The target is a bacterial HicB-like antitoxin domain-containing protein.

Target sequence: MVVDIVIKKAIDGFSAEIPSIKGCESWAHDEETALEKILELASFYLKLPKDKFKLDKARKEEDTIIYKLIFHKS

Starting binder sequence: GRAKRELKELLKKIAKKGISEKDLKEVLDMVDKVEGEDAERLLKLLKMLMSKNMSKREARSIFRAMRAPIEFVLQ

This is the structural model for those sequences.
């Protein structure tokens, strides 16, 4: 299974969200931290430990970075 | 249960007065009292999101991120 993680540069830092999971969003001062926080939220919503995730950086645009979050769910 | 009601009331109180690191710590303590597997997972999530010496901006963002997970546990 694959979901998108969308990270956007904001005025005061970086926002992250998983659009396919309602309410799954985070914010941090830097991109790496915003990504780590959204992965913790994904682990909560999907009921999977983070070591079951694979992350692939799909594309980077002007102020947006998209990762593919890849996991298996029985 | 009583713990779930107390958590709901705490969230209402925080929403009225604003959000600080102290408010997040009160939420943490209250979540610890809620029984169940989902509440245990919520507690772990909150601990993983919180950092030492959080700024007000960071505390606010964590609280906003936690609203939906908390509502999920309280339903």
């Amino acid at each position: 299974m694959v979901v998108d993680i969308v990270i956007k540069k904001a005025i005061d830092g970086f926002s992250a969200e998983i659009p396919s999971i309602k309410g799954c969003e985070s914010w941090a001062h830097d991109e790496e931290t915003a990504l780590e926080k959204i992965l913790e939220l994904a682990s909560f919503y999907l009921k999977l430990p983070k070591d079951k995730f694979k992350l692939d950086k799909a594309r980077k645009e002007e102020d947006t970075i998209i990762y593919k979050l890849i996991f298996h769910k029985s | 249960g009583r713990a779930k009601r107390e958590l709901k009331e705490l969230l209402k109180k925080i929403a009225k007065k604003g959000i600080s690191e102290k408010d997040l710590k009160e939420v943490l303590d209250m979540v610890d009292k809620v029984e169940g597997e989902d509440a245990e997972r919520l507690l772990k999530l909150l601990k993983m999101l919180m950092s030492k010496n959080m700024s007000k901006r960071e505390a606010r963002s964590i609280f906003r991120a936690m609203r939906a997970p908390i509502e999920f546990v309280l339903q």

All structures and outcomes below are computed predictions that have not been verified by measurement.

## Design 1: E58K

The E58K variant's affinity for the target is estimated to be far lower than that of the starting binder, which remains the working design. E58, on binder helix 4, forms a salt bridge with target K37. Lysine puts like charges together there, which may explain why the binder can no longer be placed reliably on the target.

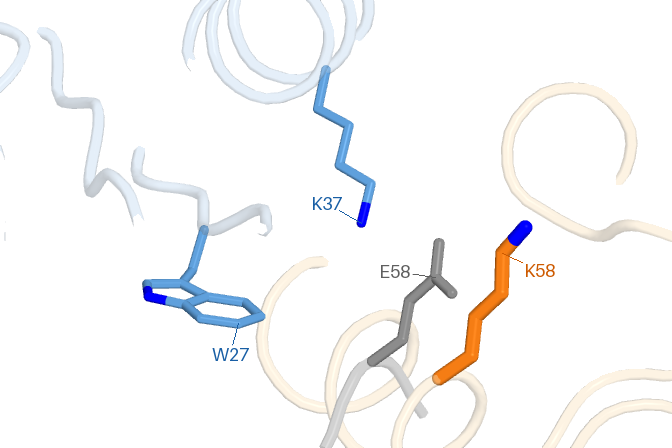
E58K, with the old side chain in gray, the new one in orange, and target W27 and K37 in blue. Each close-up shows one of several predicted models, with close polar atoms joined by dashes; the text follows the consensus of the predictions, so the two can differ.

## Design 2: R57E

The R57E variant is predicted to be a worse binder than the working design. R57, also on helix 4, pairs with target D12 and rests against target W27. Glutamate holds neither contact, probably because it is shorter and shares the aspartate's negative charge.

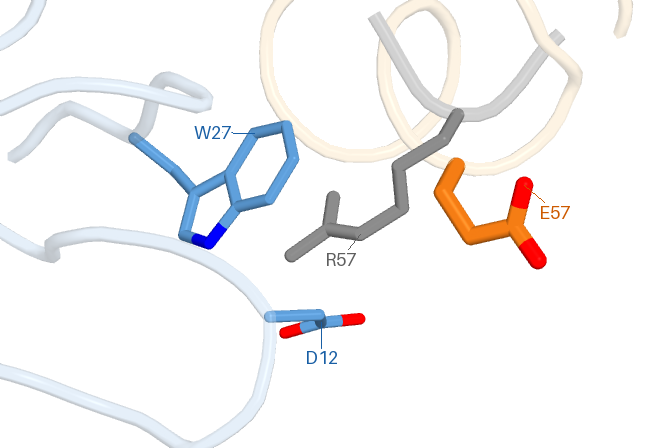
R57E, shown with target D12 and W27.

## Design 3: S55M

For S55M, the predicted verdict is destabilizing for binding. This binder loop position only grazes target H29 with either side chain. Elsewhere, binder K52, E58 and V73 gain contacts with target E36, H29 and F44, respectively, while binder R57 comes off target W27. That loss may outweigh the gains, but the contacts do not settle the cause.

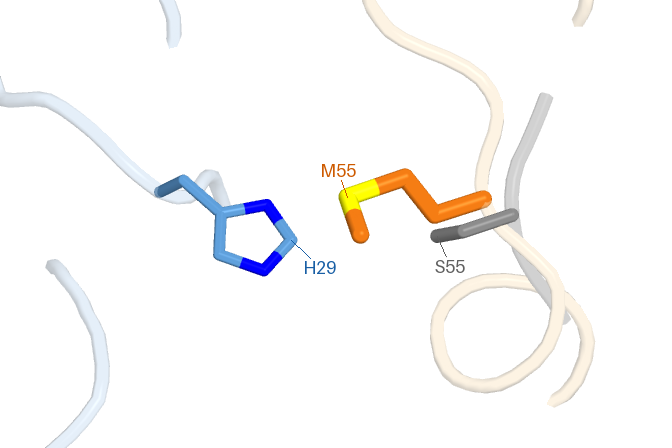
S55M, shown with target H29.

## Design 4: R57N

In the R57N variant, modelled binding is weaker than in the working design. Asparagine hydrogen-bonds to target D12 but gives up the salt bridge and the contact with target W27. A short, neutral polar group seems an incomplete replacement for arginine.

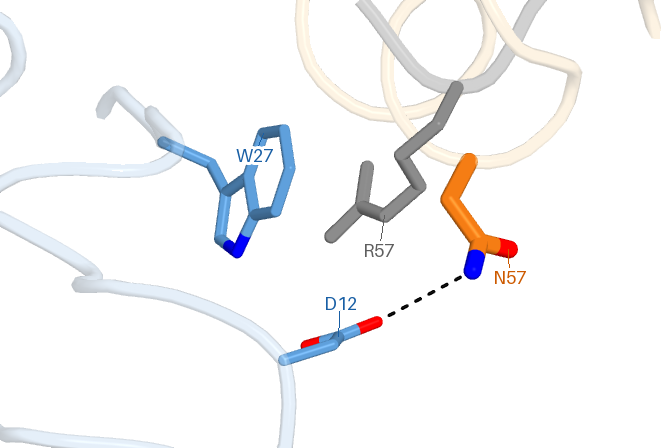
R57N, shown with target D12 and W27.

## Design 5: R57L

The R57L variant's affinity is estimated to be lower than that of the working design. Leucine lies against target W27 and H29 but cannot pair with target D12. Covering the rings apparently does not make up for the missing charge.

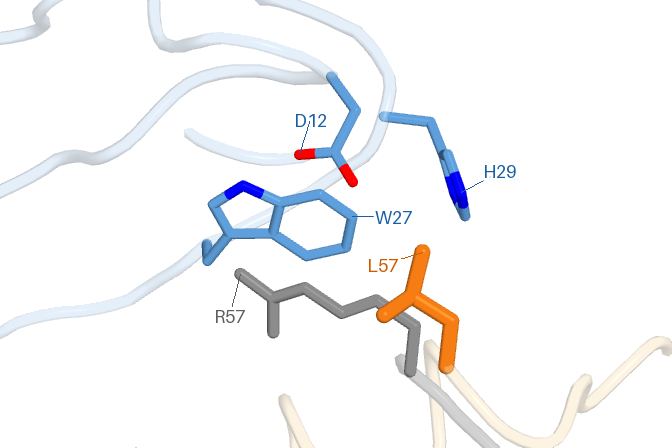
R57L, shown with target D12, W27 and H29.

## Design 6: R41Q

In the prediction, R41Q looks like a worse binder than the working design. R41, on binder helix 3, hydrogen-bonds to the backbone of target F44 and lies along target F44 and K47. Glutamine removes a like charge near K47, yet leaves the binding arrangement uncertain. Arginine's reach and hydrogen bond may be worth more than the repulsion costs.

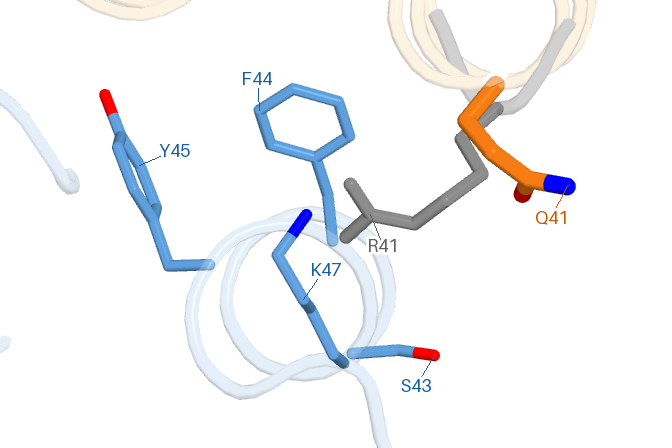
R41Q, shown with target S43, F44, Y45 and K47.

## Design 7: L45M

The L45M substitution is computed to destabilize binding relative to the working design. L45, on helix 3, nestles among target E40, L41 and F44. Methionine is also hydrophobic, but the variant has no dependable placement, suggesting that leucine's branched shape matters here.

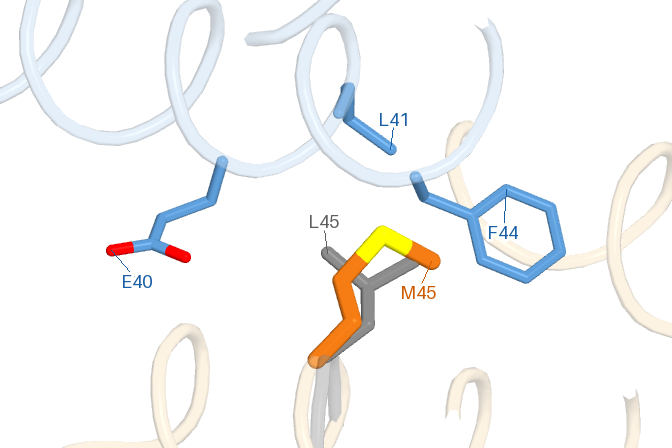
L45M, shown with target E40, L41 and F44.

## Design 8: R64K

In the R64K variant, binding is predicted to be stronger than in the working design. R64, on helix 4, has no lasting contact with the target, whereas lysine lies against target E25 and forms a salt bridge with it. The charge is unchanged, so the shorter side chain may simply position it better. R64K is carried forward into the working design.

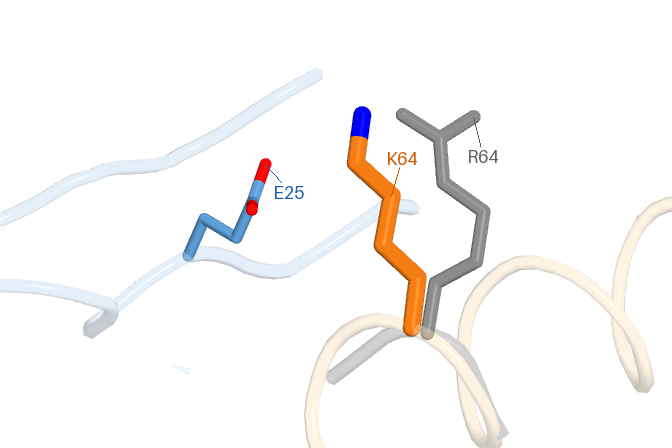
R64K, shown with target E25.

## Design 9: R57M

The R57M variant's estimated affinity is lower than that of the updated working design. Methionine keeps the contact with target W27 but loses target D12. The salt bridge from binder E58 to target K37 also goes, as does the packing of binder K64 against target E25. R57 may help seat the surrounding helix.

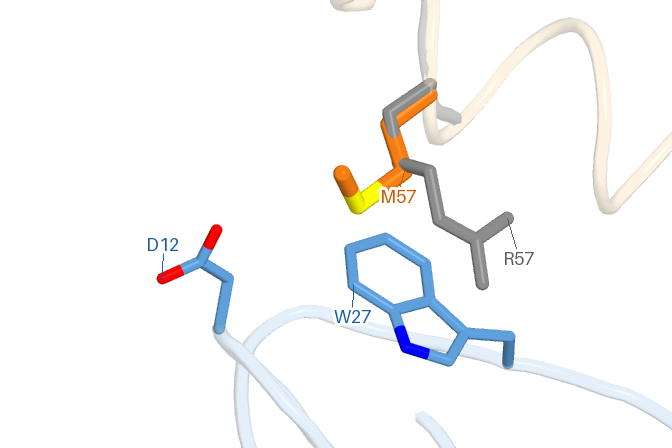
R57M, shown with target D12 and W27.

## Design 10: R57N

With K64 now present, R57N is predicted to make a far worse binder than the working design. This time asparagine holds no persistent target contact. Binder F72 gains contact with target F44, but binder E58 and K64 lose their salt bridges to target K37 and E25. This again suggests that the charge pairs along helix 4 depend on R57.

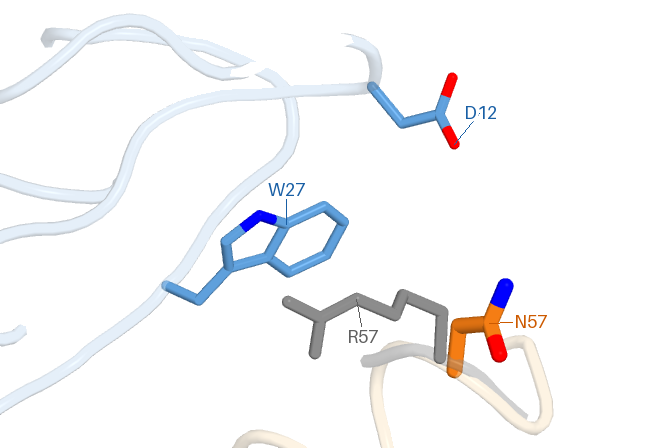
R57N in the K64 background, shown with target D12 and W27.

## Design 11: L45K

For L45K, the computed verdict is strongly destabilizing for binding. Leucine's contacts with target E40, L41 and F44 give way to an uncertain arrangement. Lysine could in principle pair with E40, but burying its charge beside L41 and F44 is probably costly, and it fares worse than the uncharged methionine did in its own comparison.

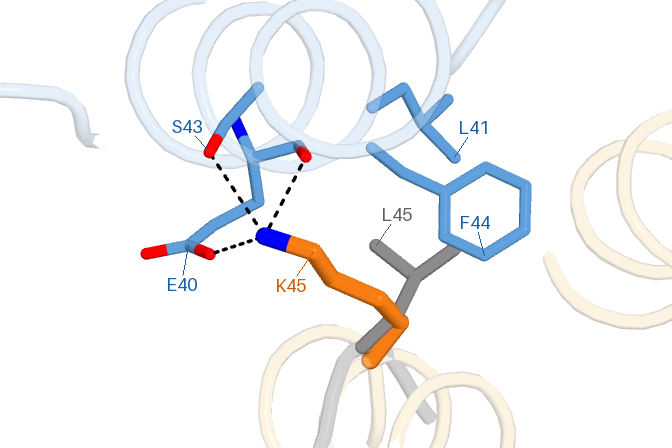
L45K, shown with target E40, L41, S43 and F44.

## Design 12: M48A

In the M48A variant, modelled binding is stronger than in the working design. Both side chains touch target E40 from helix 3, so the contacts alone do not explain the gain. Alanine may fit more easily beside the glutamate, and it has less flexibility to lose on binding. M48A joins R64K in the working design.

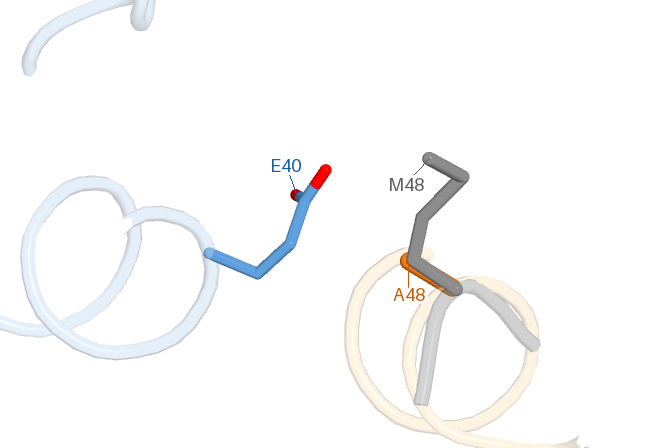
M48A, shown with target E40.

## Design 13: A65V

The A65V variant's affinity is estimated to be far lower than that of the working design. A65, on helix 4, sits against target L41. Valine meets target E25 instead, and binder K64 loses its packing against that residue. The branched side chain may be too bulky for the space alanine occupies, and it is also less suited to a helix.

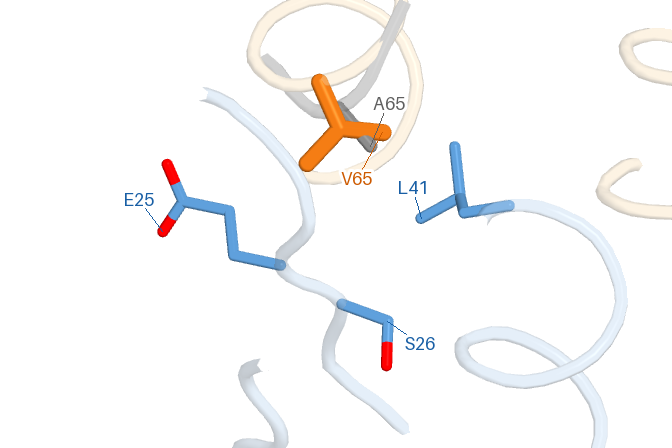
A65V, shown with target E25, S26 and L41.

## Design 14: M50V

In the prediction, M50V looks like a better binder than the working design. Neither side chain at this binder loop position makes sustained contact with the target. Elsewhere, binder S55 gains a hydrogen bond to target H29, and binder A68 and F72 settle against target G23 and Y45, respectively. Binder K64 loses its packing and salt bridge with target E25, and binder A65 leaves target L41.

The benefit therefore seems indirect, perhaps a change in how the loop seats the helices. M50V is carried forward with M48A and R64K.

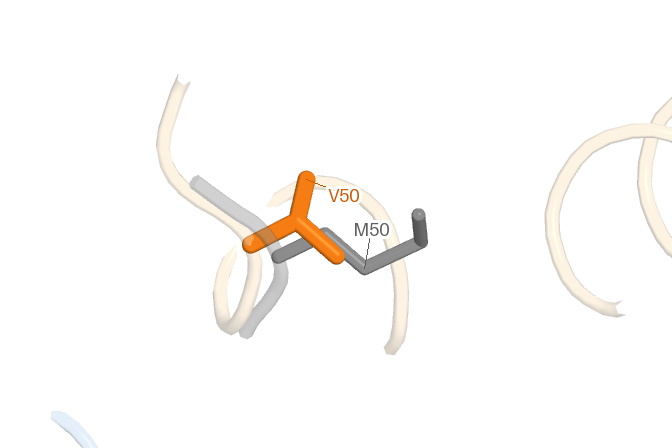
M50V, with no target residue near enough to be drawn.

## Design 15: L49E

The L49E substitution is predicted to destabilize binding severely relative to the working design. L49, on helix 3, lies against target K37. Glutamate does too, but forms no salt bridge despite the opposite charge. This position probably meets the lysine's hydrocarbon stem, where a carboxylate would shed water without gaining a partner.

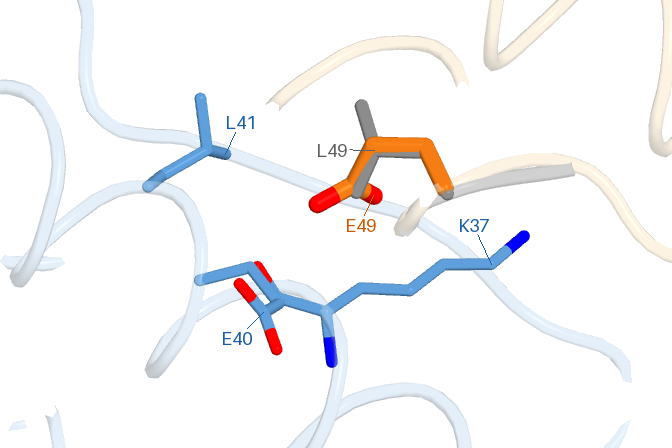
L49E, shown with target K37, E40 and L41.

## Design 16: E58D

In the E58D variant, binding is expected to be about as strong as in the working design. Aspartate keeps the salt bridge to target K37 and trades contact with target W27 for a hydrogen bond to target H29. Taken with E58K, this suggests that charge matters more than length here. The working design keeps E58.

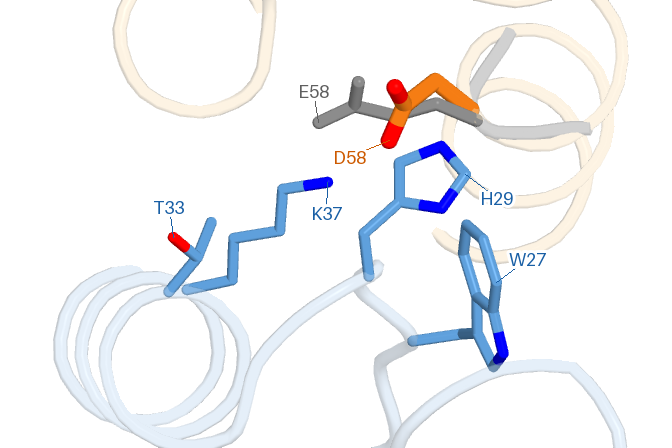
E58D, shown with target W27, H29, T33 and K37.

## Design 17: A68M

The A68M variant's estimated affinity is far below that of the working design. A68, on helix 4, rests against target G23, whose lack of a side chain allows a close approach. Methionine contacts target K22 instead, and the binder sits differently on the target, probably because the larger residue does not fit the earlier arrangement.

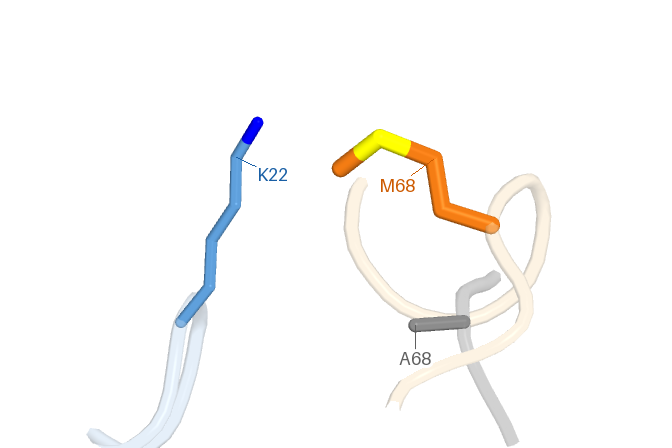
A68M, shown with target K22 and with the old binder overlaid on the new pose.

## The final design

The best design combines M48A, M50V and R64K. It is predicted to bind far better than the starting binder, and its interface is modelled with confidence.

Final binder sequence: GRAKRELKELLKKIAKKGISEKDLKEVLDMVDKVEGEDAERLLKLLKALVSKNMSKREARSIFKAMRAPIEFVLQ

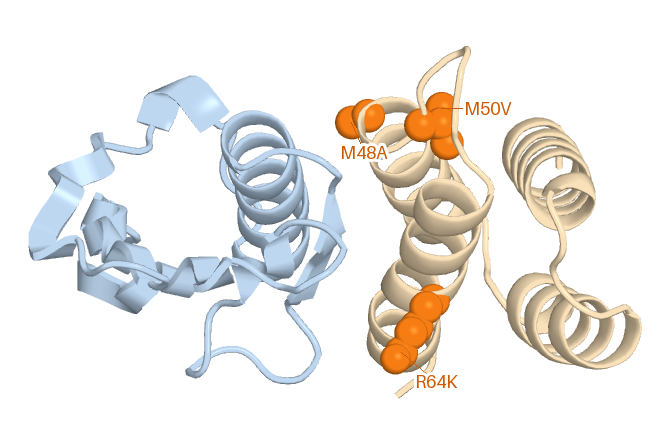
The whole final complex, with the target in pale blue, the binder in pale orange, and the side chains that differ from the start as orange spheres.

## What this target wants from a binder

On binder helix 3, the predictions favor leucines against nonpolar surfaces: L42 on target F44, L45 among target E40, L41 and F44, and L49 along target K37. They also favor arginine at position 41, reaching the backbone of target F44, and a small alanine at 48 beside target E40.

On helix 4, they favor arginine at 57, which engages target D12 and W27 together, and an acidic residue at 58 facing target K37. Alanine is preferred to the larger residues tried at 65 and 68. Binder S61 adds contact with target W27, and binder P69, F72 and V73 cover the aromatic patch of target F44 and Y45, though no substitution tests these positions. Binder V50 and K64 are favored too, although neither holds a target contact in the final model.

The predictions argue against reversing the charge at binder position 57 or 58, keeping only part of what R57 does, and adding bulk at 65 or 68. They also disfavor methionine at 45 or 55, and charged replacements for L45 or L49, even with an opposite charge nearby on the target.